# Minibinder substitutions against a TetR/AcrR family transcriptional regulator from Actinomycetes

Target sequence: MCVSSRWWCRGSTGPSAPAPACGGANRRPTLKCSPSTLGGGAPVSTTTRKQSHHHGNLREALVEAGIALLEAGDAFSLRAVARQVGVSQTAPYRHFPDRSHLEAAMATTGFVRLRRRLEGVLAHPEPAASVLTGLAVATVRFAAENPALYTLMFSRYCGADDARLPASAEVFDLLQRAATRHFPGVDAHHLATAGWTMTHGLASLHLSGQLRAATPSELDDRVAGAFSAVLAAHP

Starting binder sequence: SNMDVVDVLYDYLTSPEFLAKLEKYDNADLKRRAAANRAELARYKREGVTDAELERFVRDYGAFRDDLEEYIARVERQ

Predicted starting complex, target first:
């Protein structure tokens, strides 16, 4: 299966220098759009007149447009994003000095969405399955539904200001809390690490085609089977 | 506003992180273009900028960013 160049944040994949700075020190810490600004409010109507009355969050609109272009396999640039939102070609630069800063915001949104999905799993756990299996299935499902965004989320970080870092840390913290609650005799940090790394491996191998499931049901079964096998293999 | 764009780009191009990136990859032409971009933005901060001027600047700035990223990618493949 061919791997798109979109798997790499800027076409660079070198592990050379530690994460080059993305200008994060001067980027204003913007008010992060809370879940209350999420898609409940703007589902269907996308008239040009609506765009000209923008009192909404331009930053959020640019991020959402960037994610949509990325997942569609379309040409992705600040210019394309501006065109998609219906703003001037200069307007995105109020929030993003370059493409990589927009990509960092998109990746951050990806981790926020993943965390919320995992919170949903924890709120409604399956009685017959381990909580780790439920979290893994949800994560791999998220990756399958959002392949380009998932790949971007795990691409090279963009400096110390990259909000992707704290957003991903919140996902890991959620995994540790779940491990503590449901496996009290096990080191929660090690269990969360093992669970996340195995889940990411399953997601990545599915997306790359090397261990690809043909249907959503087959994907779920593969993930659940892998976790069941590992949990059954005690010393 | 136009001046919000000028301020964001100027702050980025004068940031310690960006300047360290320029020194790390050490390309004379890209350093000159970064300095020219900073000087032009500084002028806009003093004198203001029209829509047409800003659109032209952003286009040239975009090309500069593309060239910088391409150069970094090339160096990192070595």
């Amino acid at each position: 299966m061919c791997v798109s160049s979109r798997w790499w944040c800027r076409g660079s994949t070198g592990p050379s220098a530690p994460a080059p700075a993305c200008g994060g020190a001067n980027r204003r810490p913007t008010l992060k759009c809370s879940p209350s600004t999420l898609g409940g409010g703007a589902p269907v109507s996308t008239t040009t007149r609506k765009q000209s009355h923008h009192h909404g969050n331009l930053r959020e609109a640019l991020v959402e447009a960037g994610i949509a272009l990325l997942e569609a396999g379309d040409a992705f640039s600040l210019r394309a994003v501006a065109r998609q939102v219906g703003v001037s070609q200069t307007a995105p630069y109020r929030h993003f000095p370059d493409r990589s800063h927009l990509e960092a915001a998109m990746a951050t949104t990806g981790f926020v969405r993943l965390r919320r999905r995992l919170e949903g799993v924890l709120a409604h756990p399956e009685p017959a399955a381990s909580v780790l299996t439920g979290l893994a299935v949800a994560t791999v499902r998220f990756a399958a539904e959002n392949p380009a965004l998932y790949t971007l989320m795990f691409s090279r970080y963009c400096g110390a200001d990259d909000a992707r870092l704290p957003a991903s840390a919140e996902v890991f913290d959620l995994l540790q809390r779940a491990a503590t609650r449901h496996f009290p005799g096990v080191d929660a940090h090690h269990l969360a690490t093992a669970g996340w790394t195995m889940t990411h491996g399953l997601a990545s191998l599915h997306l790359s085609g090397q261990l690809r499931a043909a249907t959503p049901s087959e994907l779920d079964d593969r993930v659940a089977g892998a976790f069941s096998a590992v949990l059954a293999a005690h010393p | 506003s136009n001046m919000d764009v000028v301020d964001v780009l100027y702050d980025y191009l004068t940031s310690p992180e960006f300047l360290a990136k320029l020194e790390k990859y050490d390309n004379a032409d890209l350093k000159r273009r970064a300095a020219a971009n900073r000087a032009e933005l500084a002028r806009y901060k003093r004198e203001g900028v029209t829509d047409a001027e800003l659109e032209r600047f952003v286009r040239d700035y975009g090309a500069f960013r593309d060239d910088l990223e391409e150069y970094i990618a090339r160096v990192e493949r070595q």

Every structure and outcome here is computed rather than measured.

## Mutant 1: Glu76Arg

How does Glu76Arg rate as a modification to the binder?

Prediction: Neutral, most likely. Glu76, on binder helix 4, has no steady contact with the target. The pose shifts, and the arginine lies near target Arg156, a like charge that offers no salt bridge. The starting design remains the parent sequence.

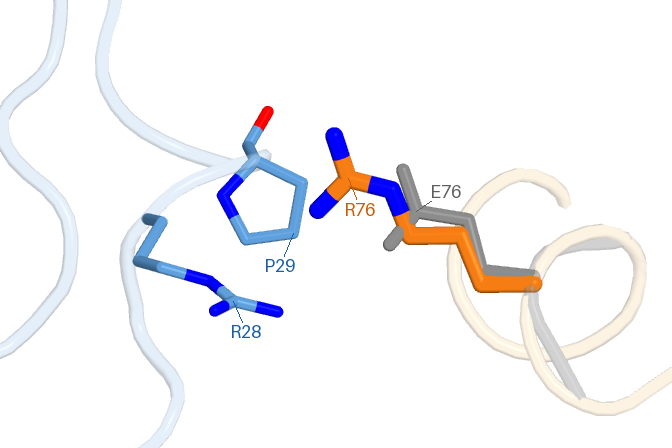
Glu76Arg with target Arg28 and Pro29, the old binder overlaid on the new pose (old side chain gray, new orange, target residues blue). The close-ups each come from a single predicted structure, whose polar contacts are dashed; the discussion ignores those that don't recur across predictions.

## Mutant 2: Asp4Asn + Leu9Tyr + Tyr12Phe

What is the binding consequence of Asp4Asn + Leu9Tyr + Tyr12Phe?

Prediction: Greatly reduced binding. The binder adopts a different pose, with all three substitutions in helix 1. Uncharged Asn4 loses the salt bridge to target Arg94, and Phe12 lacks the hydroxyl that hydrogen-bonds to target Asp98. Tyr9 gains a hydrogen bond to the backbone of target Tyr93, apparently without compensating, though the individual effects cannot be separated.

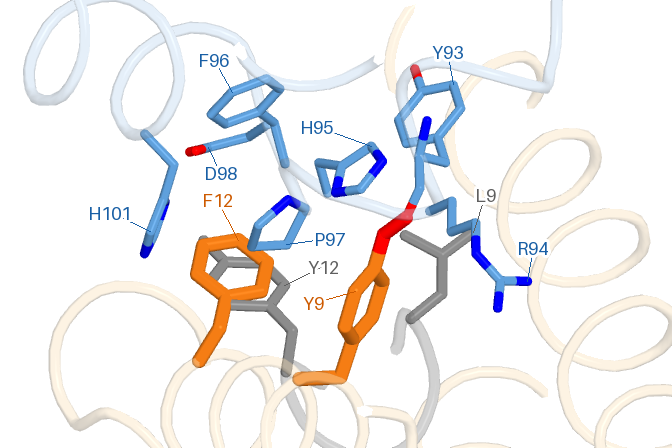
Leu9Tyr and Tyr12Phe with target Tyr93 through Asp98 and His101.

## Mutant 3: Leu54Tyr

Is Leu54Tyr an upgrade?

Prediction: No, a large downgrade. Leu54, on helix 4, rests against target Thr90, and with tyrosine there no reliable pose emerges. The larger, rigid ring may fit poorly where a flexible aliphatic side chain sits, or it may disturb the binder's own packing.

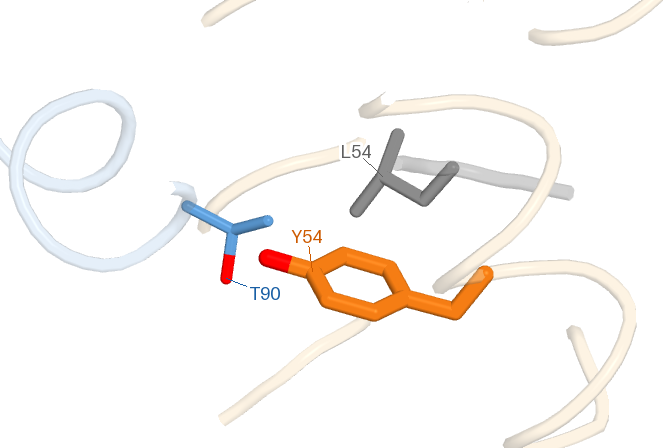
Leu54Tyr with target Thr90.

## Mutant 4: Asp4Pro + Tyr12Glu + Glu69Pro

Weaker or stronger: the binder with Asp4Pro + Tyr12Glu + Glu69Pro?

Prediction: Much weaker. The model finds no convincing placement. Pro4 cannot form the salt bridge to target Arg94, and Glu12 replaces a ring lying against target Pro97 and His101 with a negative charge near target Asp98. Proline also lacks the backbone NH that a helix needs, so Pro69 may distort helix 4. Any of these could contribute.

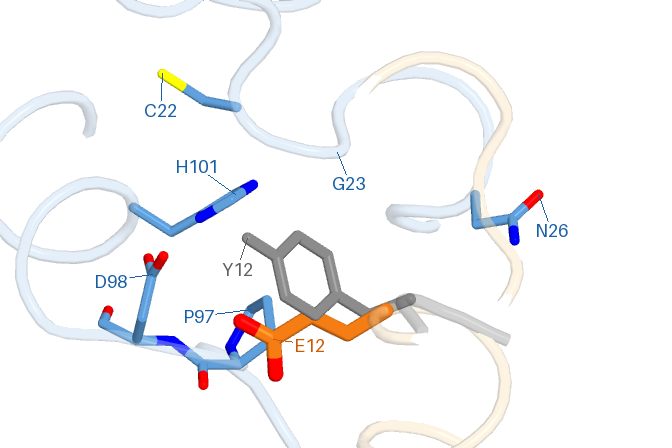
Tyr12Glu overlaid on the parent's pose, with target Pro97, Asp98 and His101.

## Mutant 5: Asp4Glu + Tyr12Lys + Val58Leu

Would Asp4Glu + Tyr12Lys + Val58Leu compromise the binder's hold on the target?

Prediction: Yes, likely compromising it severely. In a different pose, Glu4 keeps the negative charge but loses target Arg94. Lys12 forms a salt bridge with target Asp98 while giving up His101, and Leu58 trades target Tyr93 for Arg94. A new charge pair evidently does not guarantee a better interface.

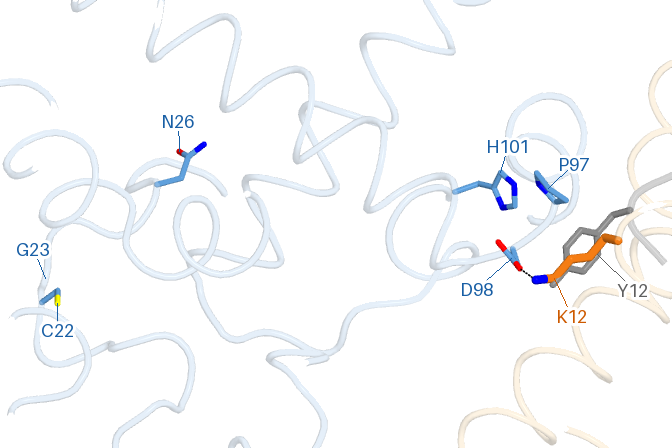
Tyr12Lys with target Pro97, Asp98 and His101.

## Mutant 6: Val8Phe + Val58Tyr + Glu69Trp

Does Val8Phe + Val58Tyr + Glu69Trp strengthen binding?

Prediction: No, binding gets far weaker. The complex has no dependable pose. In the parent sequence, Val8 meets target Arg94 and Val58 meets target Thr90 and Tyr93, so aromatic rings may crowd both sites. Trp69 removes a like charge near target Asp98, but its own effect is hidden among the three.

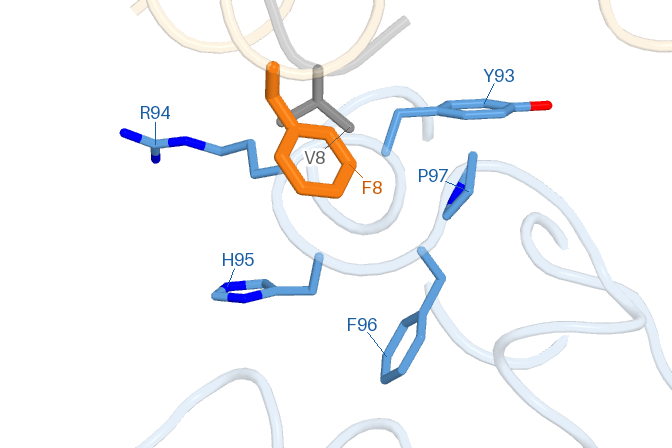
Val8Phe with target Tyr93 through Pro97.

## Mutant 7: Leu9Lys + Ser15Tyr + Lys21Val

How does Leu9Lys + Ser15Tyr + Lys21Val rate as a modification?

Prediction: Very harmful, most likely. The binder cannot be placed with confidence. Ser15, in a loop, and Lys21, on helix 2, have no steady target contacts, whereas Leu9 nestles against target Tyr93 and Pro97. Putting a charge into that hydrophobic contact is a plausible cause, though it is not tested alone.

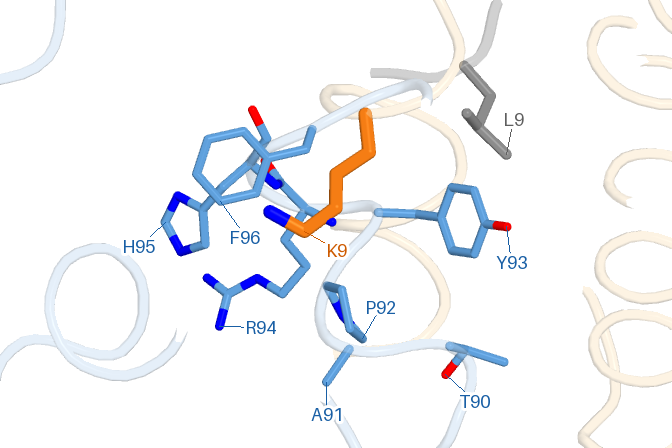
Leu9Lys overlaid on the parent's pose, with target Thr90 through Phe96.

## Mutant 8: Val5Thr + Lys21Val + Gly62Thr

What does Val5Thr + Lys21Val + Gly62Thr mean for binding?

Prediction: Sharply reduced binding. No trustworthy pose results. Val5 lies against target Tyr93 and Arg94, and threonine swaps one of its methyl groups for a polar hydroxyl. Gly62 only grazes target Tyr93, and a side chain branching so near the backbone may be awkward there. Lys21Val could also contribute.

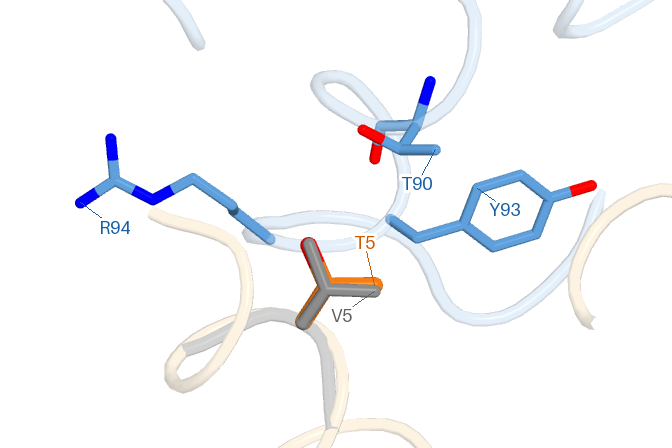
Val5Thr overlaid on the parent's pose, with target Thr90, Tyr93 and Arg94.

## Mutant 9: Gly62Glu

Is Gly62Glu an upgrade?

Prediction: Yes, an upgrade. Where glycine offers no side chain, glutamate reaches from helix 4 to form a salt bridge with target Arg79. It also leans on target Tyr93 and hydrogen-bonds to it. These contacts probably explain the gain, perhaps helped by glutamate's greater preference for helices.

The pose shifts. Binder Val8 and Arg65 pick up target Tyr93, and binder Glu17 hydrogen-bonds to the backbone of target Ala160. Meanwhile, binder Leu54 leaves target Thr90, and binder Arg65 loses its salt bridge to target Asp98. This mutant becomes the parent sequence.

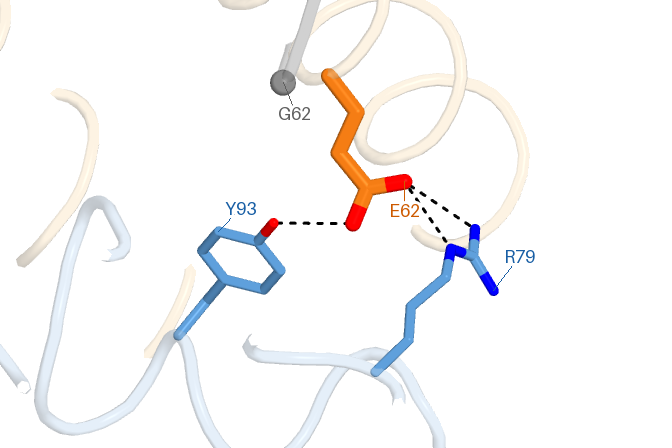
Gly62Glu with target Arg79 and Tyr93.

## Mutant 10: Glu76Arg

Weaker or stronger: the new parent sequence with Glu76Arg?

Prediction: Neither. With Glu62 in place, position 76 again goes from no steady contact to a positive charge near target Arg156. The reversal appears to matter little in either background, and it is not kept.

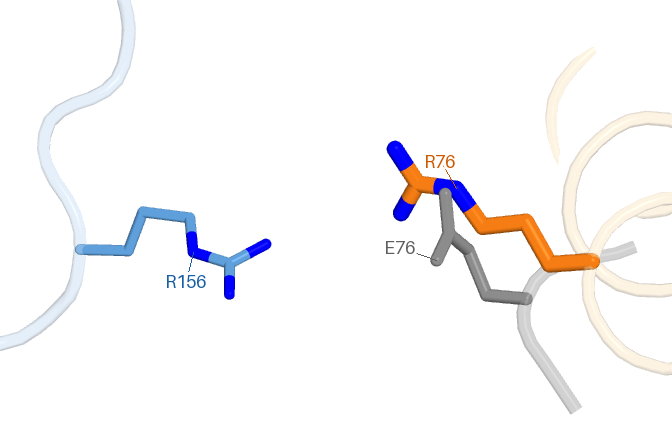
Glu76Arg with target Arg156.

## Mutant 11: Leu9Glu + Glu17Ala + Arg65Pro

Would Leu9Glu + Glu17Ala + Arg65Pro compromise the binder's hold?

Prediction: Yes, likely compromising it badly. The model settles on no credible pose. Glu9, like Lys9 earlier, brings a charge to target Tyr93 and Pro97. Ala17 removes the side chain lying along target Gly159 and Ala160. Pro65 cannot keep arginine's hydrogen bond to target Tyr93 and may kink helix 4. Their separate costs are unknown.

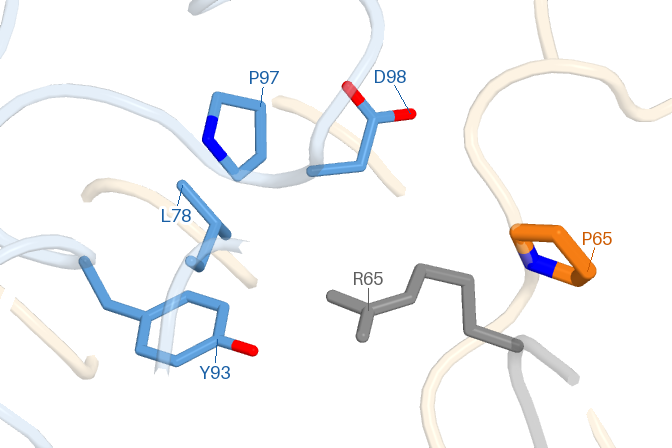
Arg65Pro overlaid on the parent's pose, with target Leu78, Tyr93, Pro97 and Asp98.

## Mutant 12: Glu17Lys

Does Glu17Lys strengthen binding?

Prediction: No, binding stays about the same. On helix 2, Glu17 touches target Gly159 and Ala160 and hydrogen-bonds to the Ala160 backbone. Lysine instead touches target Cys158 and bonds to its backbone. This target loop seems to accommodate either charge, and the parent sequence stands.

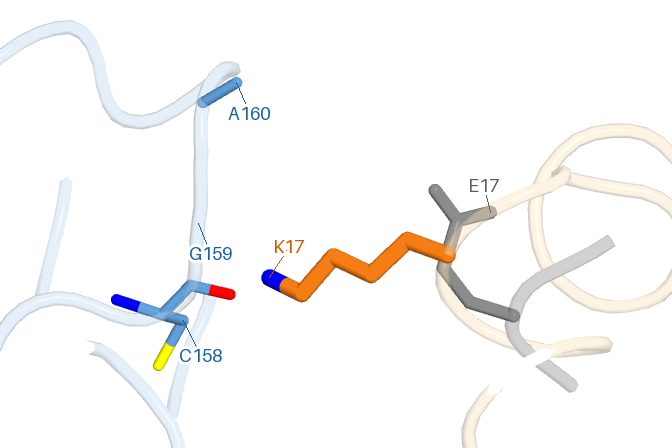
Glu17Lys with target Cys158, Gly159 and Ala160.

## Mutant 13: Arg59Asp + Arg65Asn + Glu76Arg

How does Arg59Asp + Arg65Asn + Glu76Arg rate as a modification?

Prediction: Beneficial, most likely. Arg59, on helix 4, has no steady target contact, but Asp59 joins Glu62 in pairing with target Arg79 and also hydrogen-bonds to target Gln89. Asn65 gives up arginine's hydrogen bond to target Tyr93 and only brushes Pro97 and Asp98. Arg76 now rests against target Arg156 despite their like charges.

As the pose shifts, binder Leu54 regains target Thr90, while binder Val8 and Glu62 lose target Tyr93. Asp59 offers an appealing explanation, since Glu76Arg alone is predicted to be neutral, but the gain can be assigned only to the set. All three enter the parent sequence.

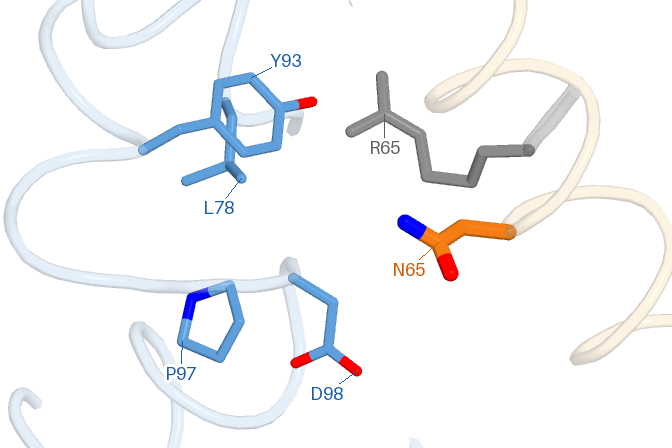
Arg65Asn with target Leu78, Tyr93, Pro97 and Asp98.

## Mutant 14: Glu17Ser

What is the binding consequence of Glu17Ser?

Prediction: Essentially unaltered binding. In the current parent sequence, Glu17 sits near target Asp161, another negative charge. Serine removes that pairing and makes no steady contact in the shifted pose. Together with Glu17Lys, this suggests that position 17 contributes little. The substitution is not kept.

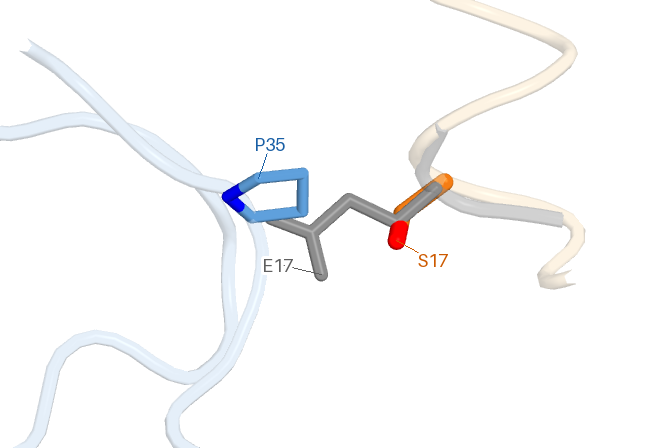
Glu17Ser with target Pro35, the old binder overlaid on the new pose.

## Mutant 15: Glu69Arg

Is Glu69Arg an upgrade?

Prediction: No, more of a sidegrade. Glu69, on helix 4, lies near the like charge of target Asp98. Arginine forms a salt bridge with target Glu103 and a hydrogen bond with Ser100, but also presses against positively charged Arg99. These effects may cancel, although the contacts do not settle the matter. Glu69 stays.

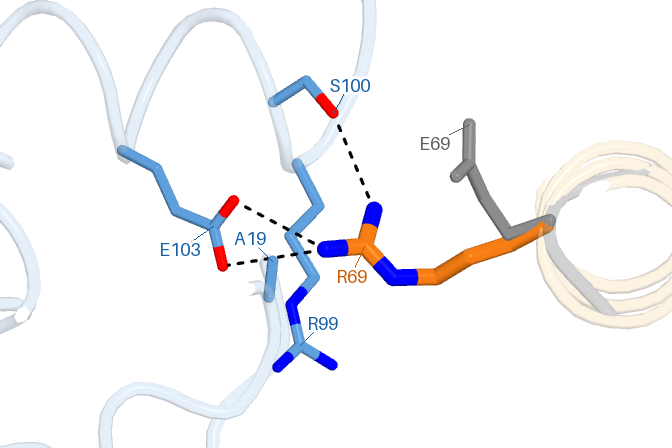
Glu69Arg with target Arg99, Ser100 and Glu103, the old binder overlaid on the new pose.

## Mutant 16: Lys21Phe + Glu55Asp + Glu62Leu

Weaker or stronger: the binder with Lys21Phe + Glu55Asp + Glu62Leu?

Prediction: Weaker. Leu62 cannot form the salt bridge to target Arg79 and only skims Arg79 and Tyr93. The pose shifts, with binder Phe21, Tyr12 and Phe18 meeting target Trp7, and Asp55 turns a glancing contact with target Gln89 into a hydrogen bond. Given the earlier result for Gly62Glu, the lost salt bridge may outweigh these additions, though it is not isolated here.

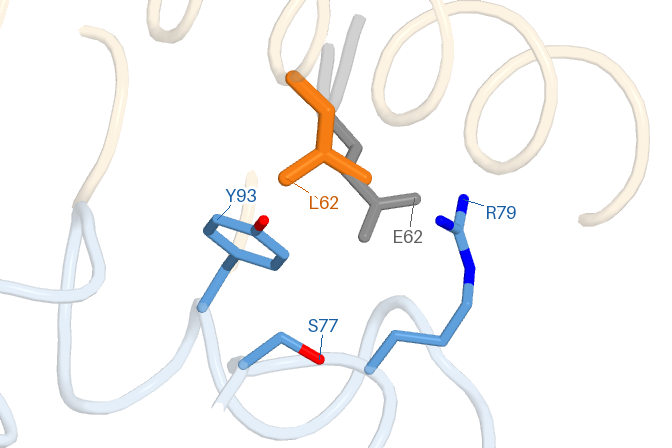
Glu62Leu with target Ser77, Arg79 and Tyr93.

## Mutant 17: Ser1Asn + Leu54Glu + Asn65Leu

Would Ser1Asn + Leu54Glu + Asn65Leu compromise the binder's hold?

Prediction: Yes, likely compromising it heavily. No reliable pose is found. Ser1 makes only faint contact with target Arg94, as does Asn65 with target Pro97 and Asp98. Glu54 replaces the hydrophobic partner of target Thr90 with a charge. The result for Leu54Tyr makes this position a suspect, without clearing the other two.

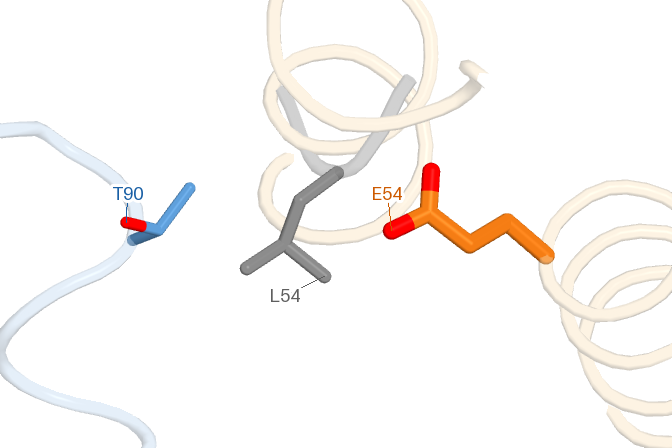
Leu54Glu overlaid on the parent's pose, with target Thr90.

## What the target wants from a binder

The best design is mutant 13, carrying Arg59Asp + Gly62Glu + Arg65Asn + Glu76Arg. It is predicted to bind far better than the starting design, with a confidently modelled interface.

Final binder sequence: SNMDVVDVLYDYLTSPEFLAKLEKYDNADLKRRAAANRAELARYKREGVTDAELERFVDDYEAFNDDLEEYIARVRRQ

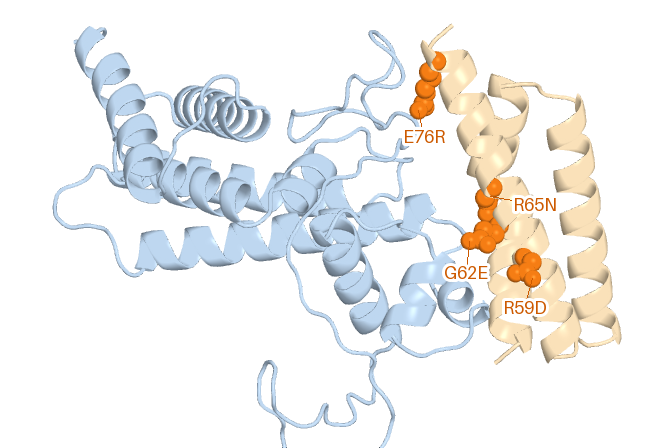
The final complex, with the target pale blue, the binder pale orange and the side chains that differ from the start shown as orange spheres.

The predictions favor an interface carried by binder helices 1 and 4. Compact hydrophobic side chains, Val5, Val8, Leu9, Leu54 and Val58, cover target Thr90, Tyr93, Arg94 and Pro97, with binder Asp4 also against Arg94. Binder Tyr12 and Tyr61 supply both rings and hydrogen bonds: Tyr12 meets target Pro97 and His101 and bonds to Asp98, while Tyr61 meets target Tyr93 and bonds to the Pro97 backbone.

They also favor negative charge facing target Arg79. Binder Glu62 has the clearest support, and Asp59 belongs to a favorable combination. Binder positions 17, 69 and 76 tolerate charge reversal with little predicted change.

The predictions argue against tyrosine at binder position 54. On the less direct evidence of combined substitutions, they also discourage bulky rings or polar groups among the compact hydrophobic residues, replacing Asp4, Tyr12 or Glu62, and putting proline within helix 4.